Interviewer: The target is a winged helix DNA-binding domain-containing protein from Brevundimonas, possibly just one domain of it: MTAEPSVDPAFSHRLRTGVMAYLSTAEAADFTELALALAAPNNSLSSHLTRLETAGYIELRRGFLGRKPRTRVVLTVTGRAAWERYLGALG

The starting nanobody, numbered sequentially along its chain, is: EVQLVESGGGLVQAGESLRLSCAASGSVSSFVYSGWYRQPPGKQREGVAAIFFFGIINYAESVKGRFAISKANAKNTVYLQMNSLRPEDTAVYYCKVIQRKKSYWGQGTQVTVSS

Designer: All structures and binding effects here are computed predictions, not experimental results.

Interviewer: What does the first step, Y33F+Y59L+I98M, do to the nanobody?

Designer: It is predicted to bind more weakly. The binder's Tyr33, in CDR1, rests against the target's Tyr22 and Ala37 and hydrogen-bonds to the Ala37 backbone, a bond phenylalanine's side chain cannot make. Ile98 in CDR3 also touches target Tyr22, while Tyr59 in CDR2 only grazes target Ala39. The variant has no reliable placement, and no single swap can be blamed. The starting design stays as the template, the best so far, on which the next swaps are made.

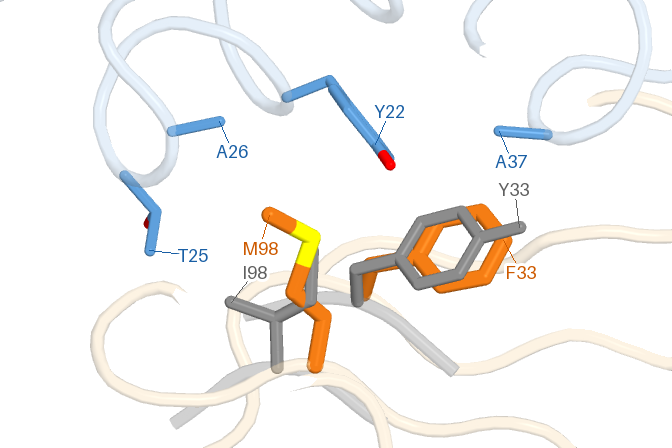
Y33F and I98M near target Tyr22 and Ala37, with old side chains gray, new ones orange and target residues blue. The close-ups each come from a single predicted structure, whose polar contacts are dashed; the text goes by what most predictions agree on, which may be fewer bonds.

Interviewer: What about I98W alone?

Designer: Predicted binding is much weaker. Ile98 lays a compact hydrocarbon side chain against the target's Tyr22, and with tryptophan there the complex becomes uncertain. The double ring may be too bulky for that space.

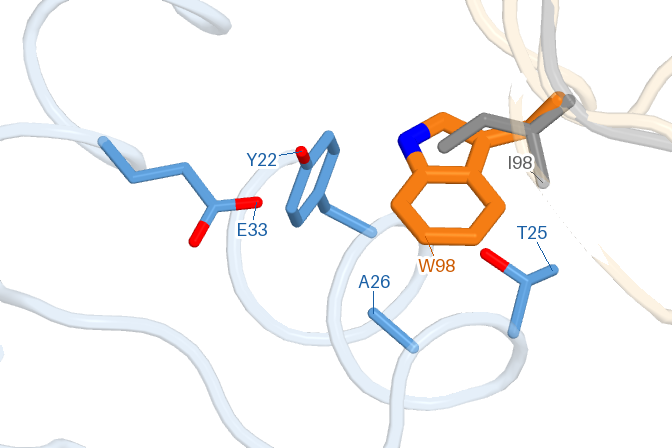
I98W, overlaid on the template's pose, near target Tyr22, Thr25 and Glu33.

Interviewer: And Y33R+I56V+Y59D?

Designer: This combination is predicted to bind far more weakly, with no dependable pose. Ile56 in CDR2 just brushes the target's Arg14 and Thr17, and Tyr59 is similarly marginal. That makes Arg33 the natural suspect, since it puts a flexible, charged chain where a ring meets target Tyr22 and Ala37, though it is not tested alone.

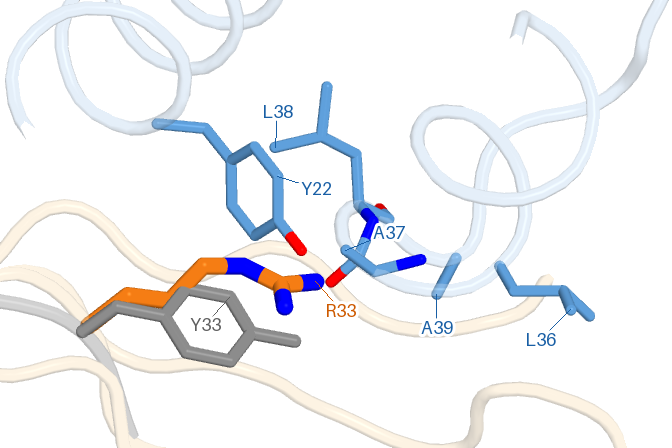
Y33R, overlaid on the template's pose, near target Tyr22, Ala37 and Leu38.

Interviewer: How does F52V+I56Y+K96L fare?

Designer: It is expected to bind much more weakly. The binder's Phe52, in CDR2, covers target Gly18, Ala21, Tyr22 and Leu38, and valine has far less reach. Leucine cannot reproduce the hydrogen bond from Lys96 in CDR3 to target Tyr22, and position 56 gains bulk. Any of these could explain why the variant finds no clear position.

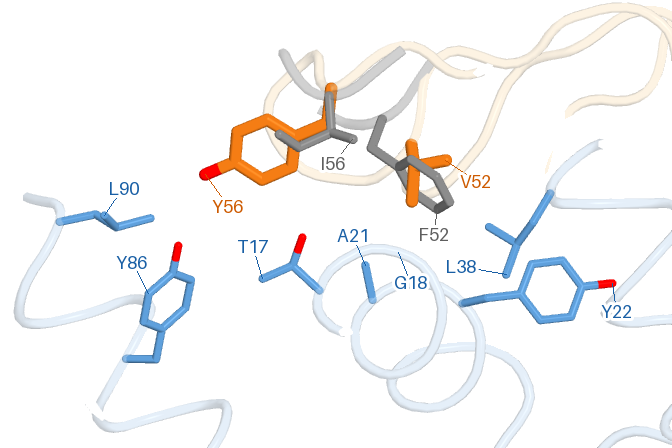
F52V and I56Y, overlaid on the template's pose, near target Thr17, Gly18, Ala21 and Tyr22.

Interviewer: What happens with N58M?

Designer: The nanobody is predicted to bind much more tightly. Asn58, in CDR2, only skims the target's Arg14, Leu38 and Ala39, whereas methionine settles against Arg14, Leu15 and Leu38. Its longer, nonpolar chain plausibly suits the two leucines and the hydrocarbon stem of the arginine. This becomes the template.

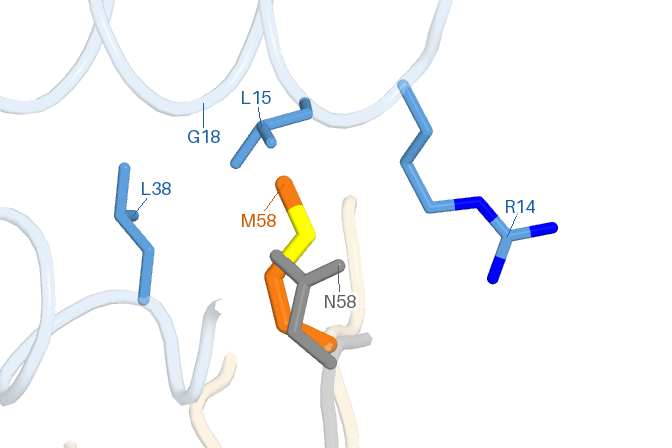
N58M beside target Arg14, Leu15 and Leu38.

Interviewer: And Y59I on that template?

Designer: Predicted binding is essentially unchanged. Tyrosine and isoleucine both make only glancing contact with the target's Ala39, so there seems little to gain or lose. The template keeps Tyr59.

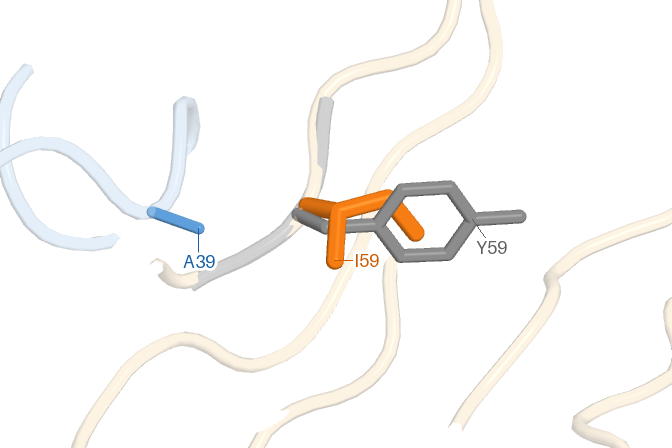
Y59I beside target Ala39.

Interviewer: What comes of Y33A+F53H+F54H?

Designer: That design is predicted to bind far more weakly. Alanine removes Tyr33's ring and hydrogen bond. In CDR2, Phe54 lies against the target's Ala21, Trp83 and Leu87, with Phe53 just reaching Leu87, and histidines are smaller, more polar partners for that greasy patch. With both regions altered and the pose unresolved, their effects cannot be separated.

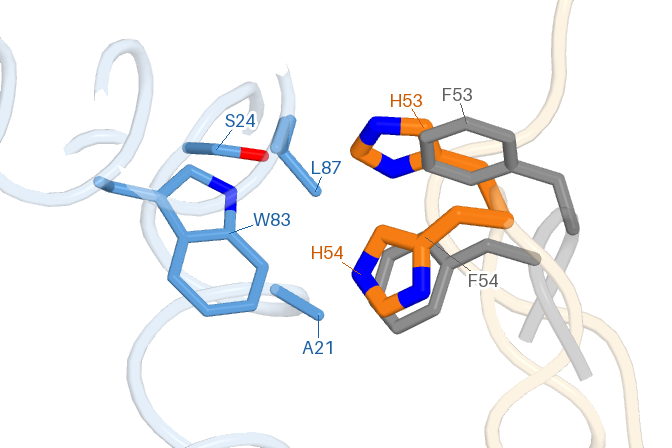
F53H and F54H near target Ala21, Trp83 and Leu87.

Interviewer: What about F52H+M58N+Y59I?

Designer: Together they are predicted to bind more tightly, and all three enter the template. His52 keeps phenylalanine's contacts with target Gly18, Ala21 and Tyr22 but lets go of Leu38. The restored Asn58 gives up methionine's contact with target Leu15, yet touches Leu38 and now hydrogen-bonds to the Arg14 backbone. Ile59 remains peripheral. Elsewhere, the binder's Ile56 gains contact with target Trp83, and Ile57 loses its backbone hydrogen bond to Arg14.

The loop appears to settle differently, which may be why asparagine now does more than it did at the start. No one swap can take the credit.

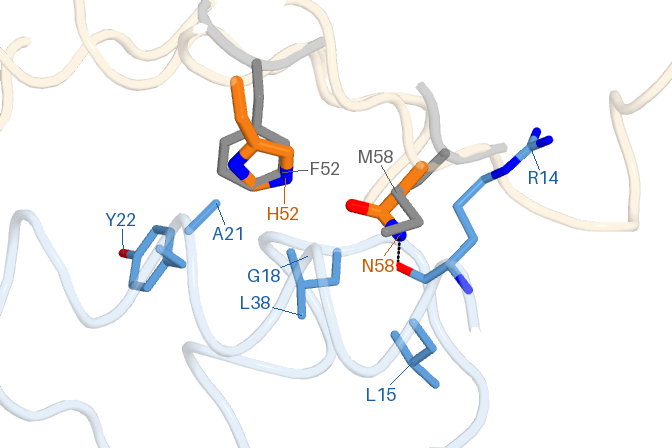
F52H and M58N near target Arg14, Gly18, Ala21, Tyr22 and Leu38.

Interviewer: How does I57R+N58H+I98S turn out?

Designer: Much weaker binding is predicted, and the arrangement of the complex is unclear. Ile57 in CDR2 lightly touches the target's Arg14, so arginine there could bring like charges together. Histidine may not reproduce Asn58's bond to the Arg14 backbone, and serine offers target Tyr22 little of Ile98's nonpolar surface.

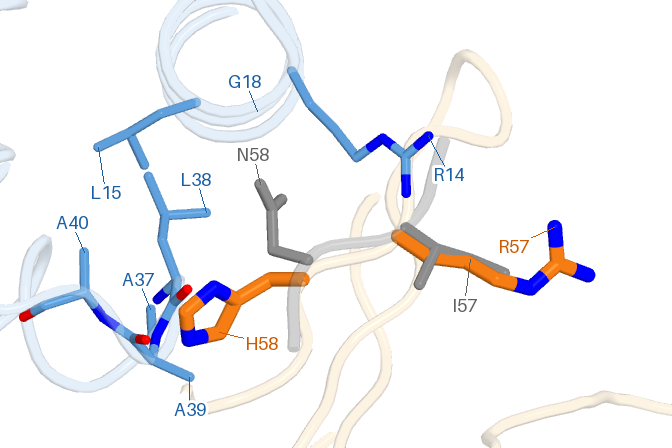
N58H and I57R, overlaid on the template's pose, near target Arg14, Leu38 and Ala39.

Interviewer: And Y33F+A50S+H52D?

Designer: The variant is predicted to bind far more weakly and lacks a trustworthy pose. Phe33 drops the hydroxyl that presumably bonds to the target's Ala37 backbone, and Ser50 adds polarity where Ala50 in CDR2 grazes that same residue. Asp52 replaces a ring with a negative charge against target Gly18, Ala21 and Tyr22, which offer no countercharge. That could be costly, but it is not isolated.

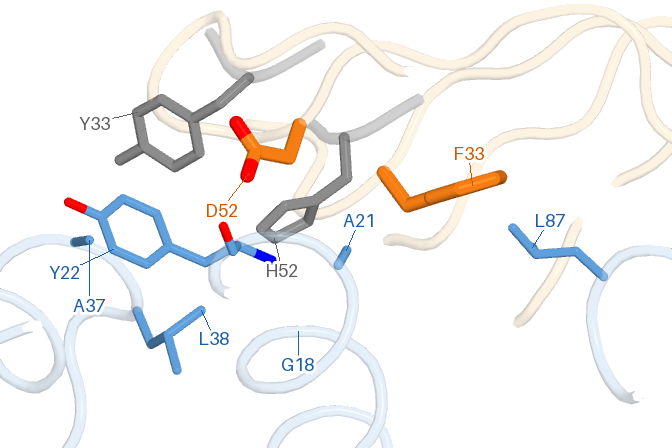
H52D and Y33F near target Gly18, Ala21, Tyr22 and Ala37.

Interviewer: What does F54Y+I56V+K96F give?

Designer: A design expected to bind much more weakly. In this template, Phe54 touches the target's Leu87, Ile56 sits against Thr17 and Trp83, and Lys96 hydrogen-bonds to Tyr22. The first two swaps are chemically modest, while Phe96 removes both a charge and a hydrogen-bond donor. That is the likeliest trouble, although the variant is too uncertainly placed to show it.

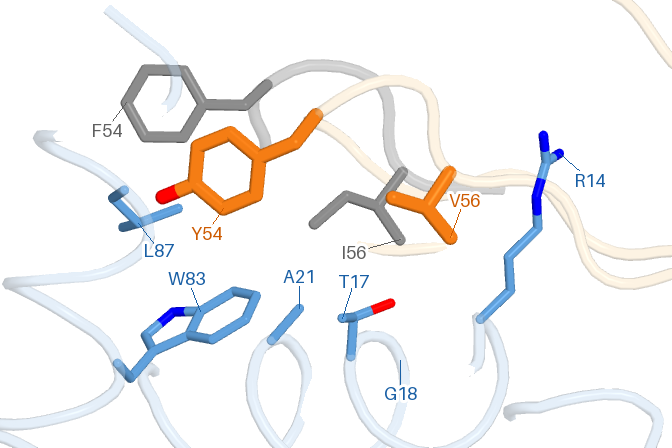
I56V and F54Y near target Thr17, Trp83 and Leu87.

Interviewer: And V28I+F54Y+I56G?

Designer: This one is predicted to bind more tightly and becomes the template. Where Phe54 touches only the target's Leu87, Tyr54 spreads across Ala21, Trp83, Leu87 and Leu90, and the binder's Phe53 now presses on Leu87 too. Gly56 gives up isoleucine's contacts with target Thr17 and Trp83, while position 28 in CDR1 has no lasting contact before or after.

Glycine may give the loop room or flexibility to seat the tyrosine. Since F54Y also appears in the previous step, its value seems to depend on the swaps that accompany it.

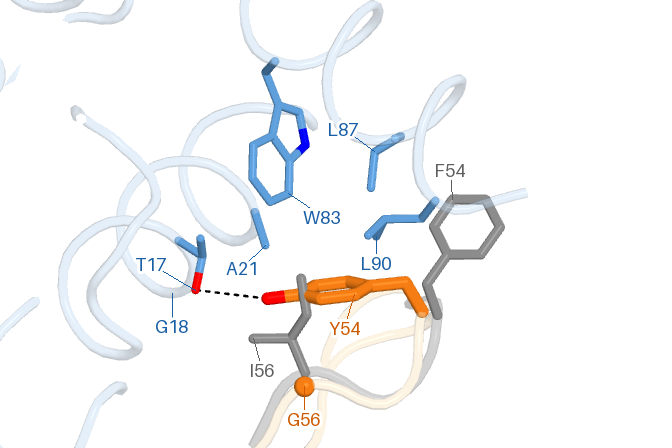
F54Y and I56G near target Thr17, Ala21, Trp83, Leu87 and Leu90.

Interviewer: What does I98G do by itself?

Designer: The nanobody is predicted to bind far more weakly, with no settled pose. Glycine removes the side chain that meets the target's Tyr22 and may also loosen CDR3. Taken with the tryptophan result, this suggests the position needs a nonpolar side chain of moderate size.

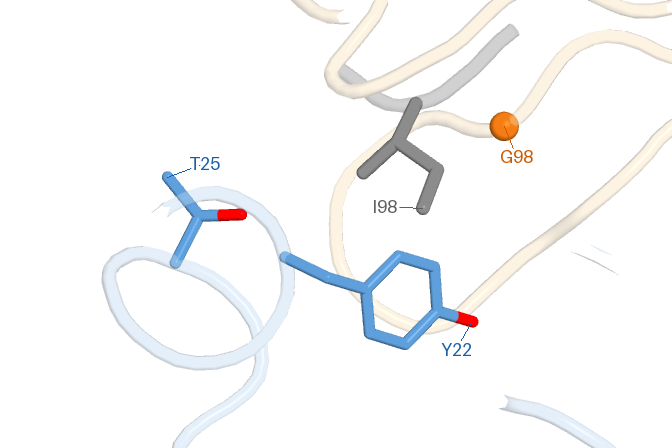
I98G near target Tyr22 and Thr25.

Interviewer: And Y33A by itself?

Designer: Predicted binding weakens sharply, and the pose becomes unreliable. Alanine can neither span the target's Tyr22 and Ala37 nor replace the hydrogen bond to the Ala37 backbone. This isolates the binder's Tyr33 as important, without telling us how much comes from the ring and how much from the hydroxyl.

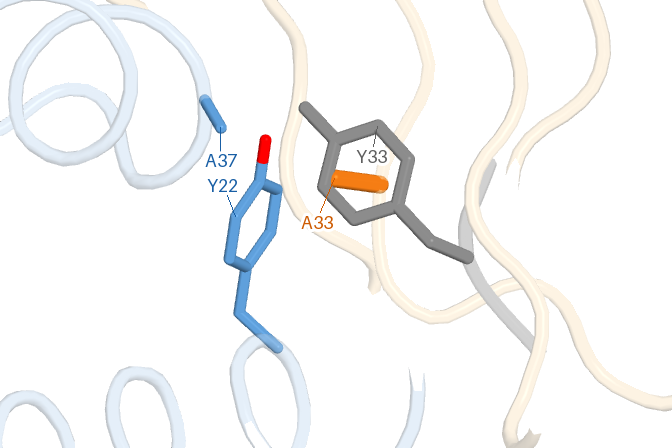
Y33A near target Tyr22 and Ala37.

Interviewer: How about Y33L+A50V+I59L?

Designer: They yield a design predicted to bind much more weakly. Leucine keeps position 33 nonpolar but lacks tyrosine's flat ring and hydroxyl. Val50 adds bulk near the target's Ala37, and position 59 has only a slight contact with Ala39 to lose. Losing Tyr33 may be enough, though there is no firm pose to confirm that.

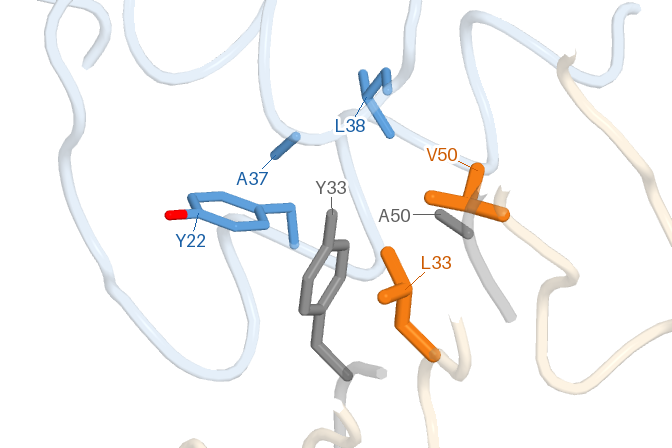
Y33L and A50V near target Tyr22, Ala37 and Leu38.

Interviewer: What is the outcome of Y33F+Y54Q+I98S?

Designer: It is expected to bind far more weakly, without a well-defined complex. Both Tyr33 and Ile98, the binder's nonpolar contacts with target Tyr22, change at once. Glutamine also puts a polar amide where Tyr54's ring covers target Ala21, Trp83, Leu87 and Leu90. Each could contribute.

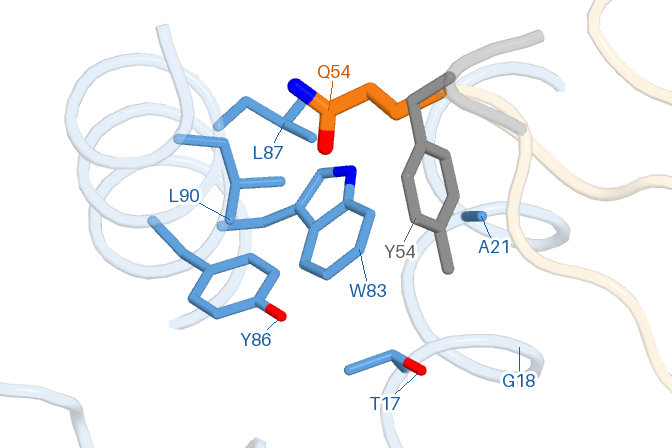
Y54Q, overlaid on the template's pose, near target Ala21, Trp83, Leu87 and Leu90.

Interviewer: And Y33R+Y54I+N58V?

Designer: Much weaker binding is predicted here too. Arg33 brings a charge to the contact with the target's Tyr22 and Ala37. Ile54 stays nonpolar but is shorter than tyrosine, and valine's side chain cannot make Asn58's hydrogen bond to the target's Arg14 backbone. The placement is doubtful, so these remain possible causes only.

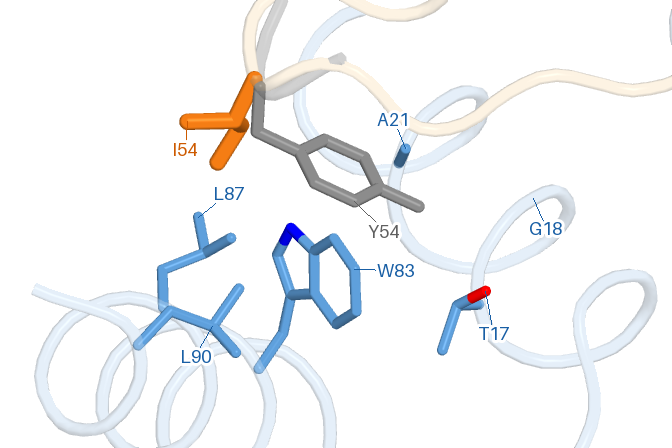
Y54I, overlaid on the template's pose, near target Ala21, Trp83, Leu87 and Leu90.

Interviewer: Which design comes out best overall?

Designer: The template carrying V28I+F52H+F54Y+I56G+Y59I relative to the start. It is predicted to bind much more tightly than the starting nanobody, with a confidently modelled interface. Its sequence is: EVQLVESGGGLVQAGESLRLSCAASGSISSFVYSGWYRQPPGKQREGVAAIHFYGGINIAESVKGRFAISKANAKNTVYLQMNSLRPEDTAVYYCKVIQRKKSYWGQGTQVTVSS

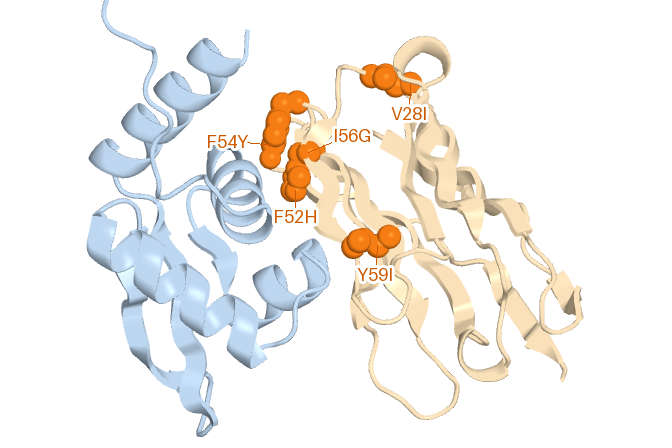
The final complex, with the target pale blue, the binder pale orange and side chains that differ from the start as orange spheres.

Interviewer: So what does this target want from a binder?

Designer: The predictions favor a largely nonpolar fit against its helices, supported by a few hydrogen bonds. The target's Tyr22 is central. It meets the binder's Tyr33, which also bonds to the Ala37 backbone, along with the medium-sized, nonpolar Ile98 and the hydrogen-bonding Lys96. Single swaps support Tyr33 and Ile98, while Lys96 changes only in combinations.

In CDR2, they favor rings: His52 against target Gly18 and Ala21, Phe53 against Leu87, and Tyr54 across Ala21, Trp83, Leu87 and Leu90, with glycine at 56 alongside. Position 58 can engage the target's Arg14 and Leu38 through methionine's packing or, in the final loop, asparagine's packing and hydrogen bond. The binder's Val32 against target Thr25, framework Tyr37 against Leu36 and Ala37, and Lys101 in a salt bridge with Glu27 complete the interface, though none is varied. Position 59 accepts tyrosine or isoleucine.

The predictions argue against replacing Tyr33 or making position 98 very large or very small. Less directly, they disfavor losing Lys96, or trading the rings at 52 and 54 for non-aromatic side chains.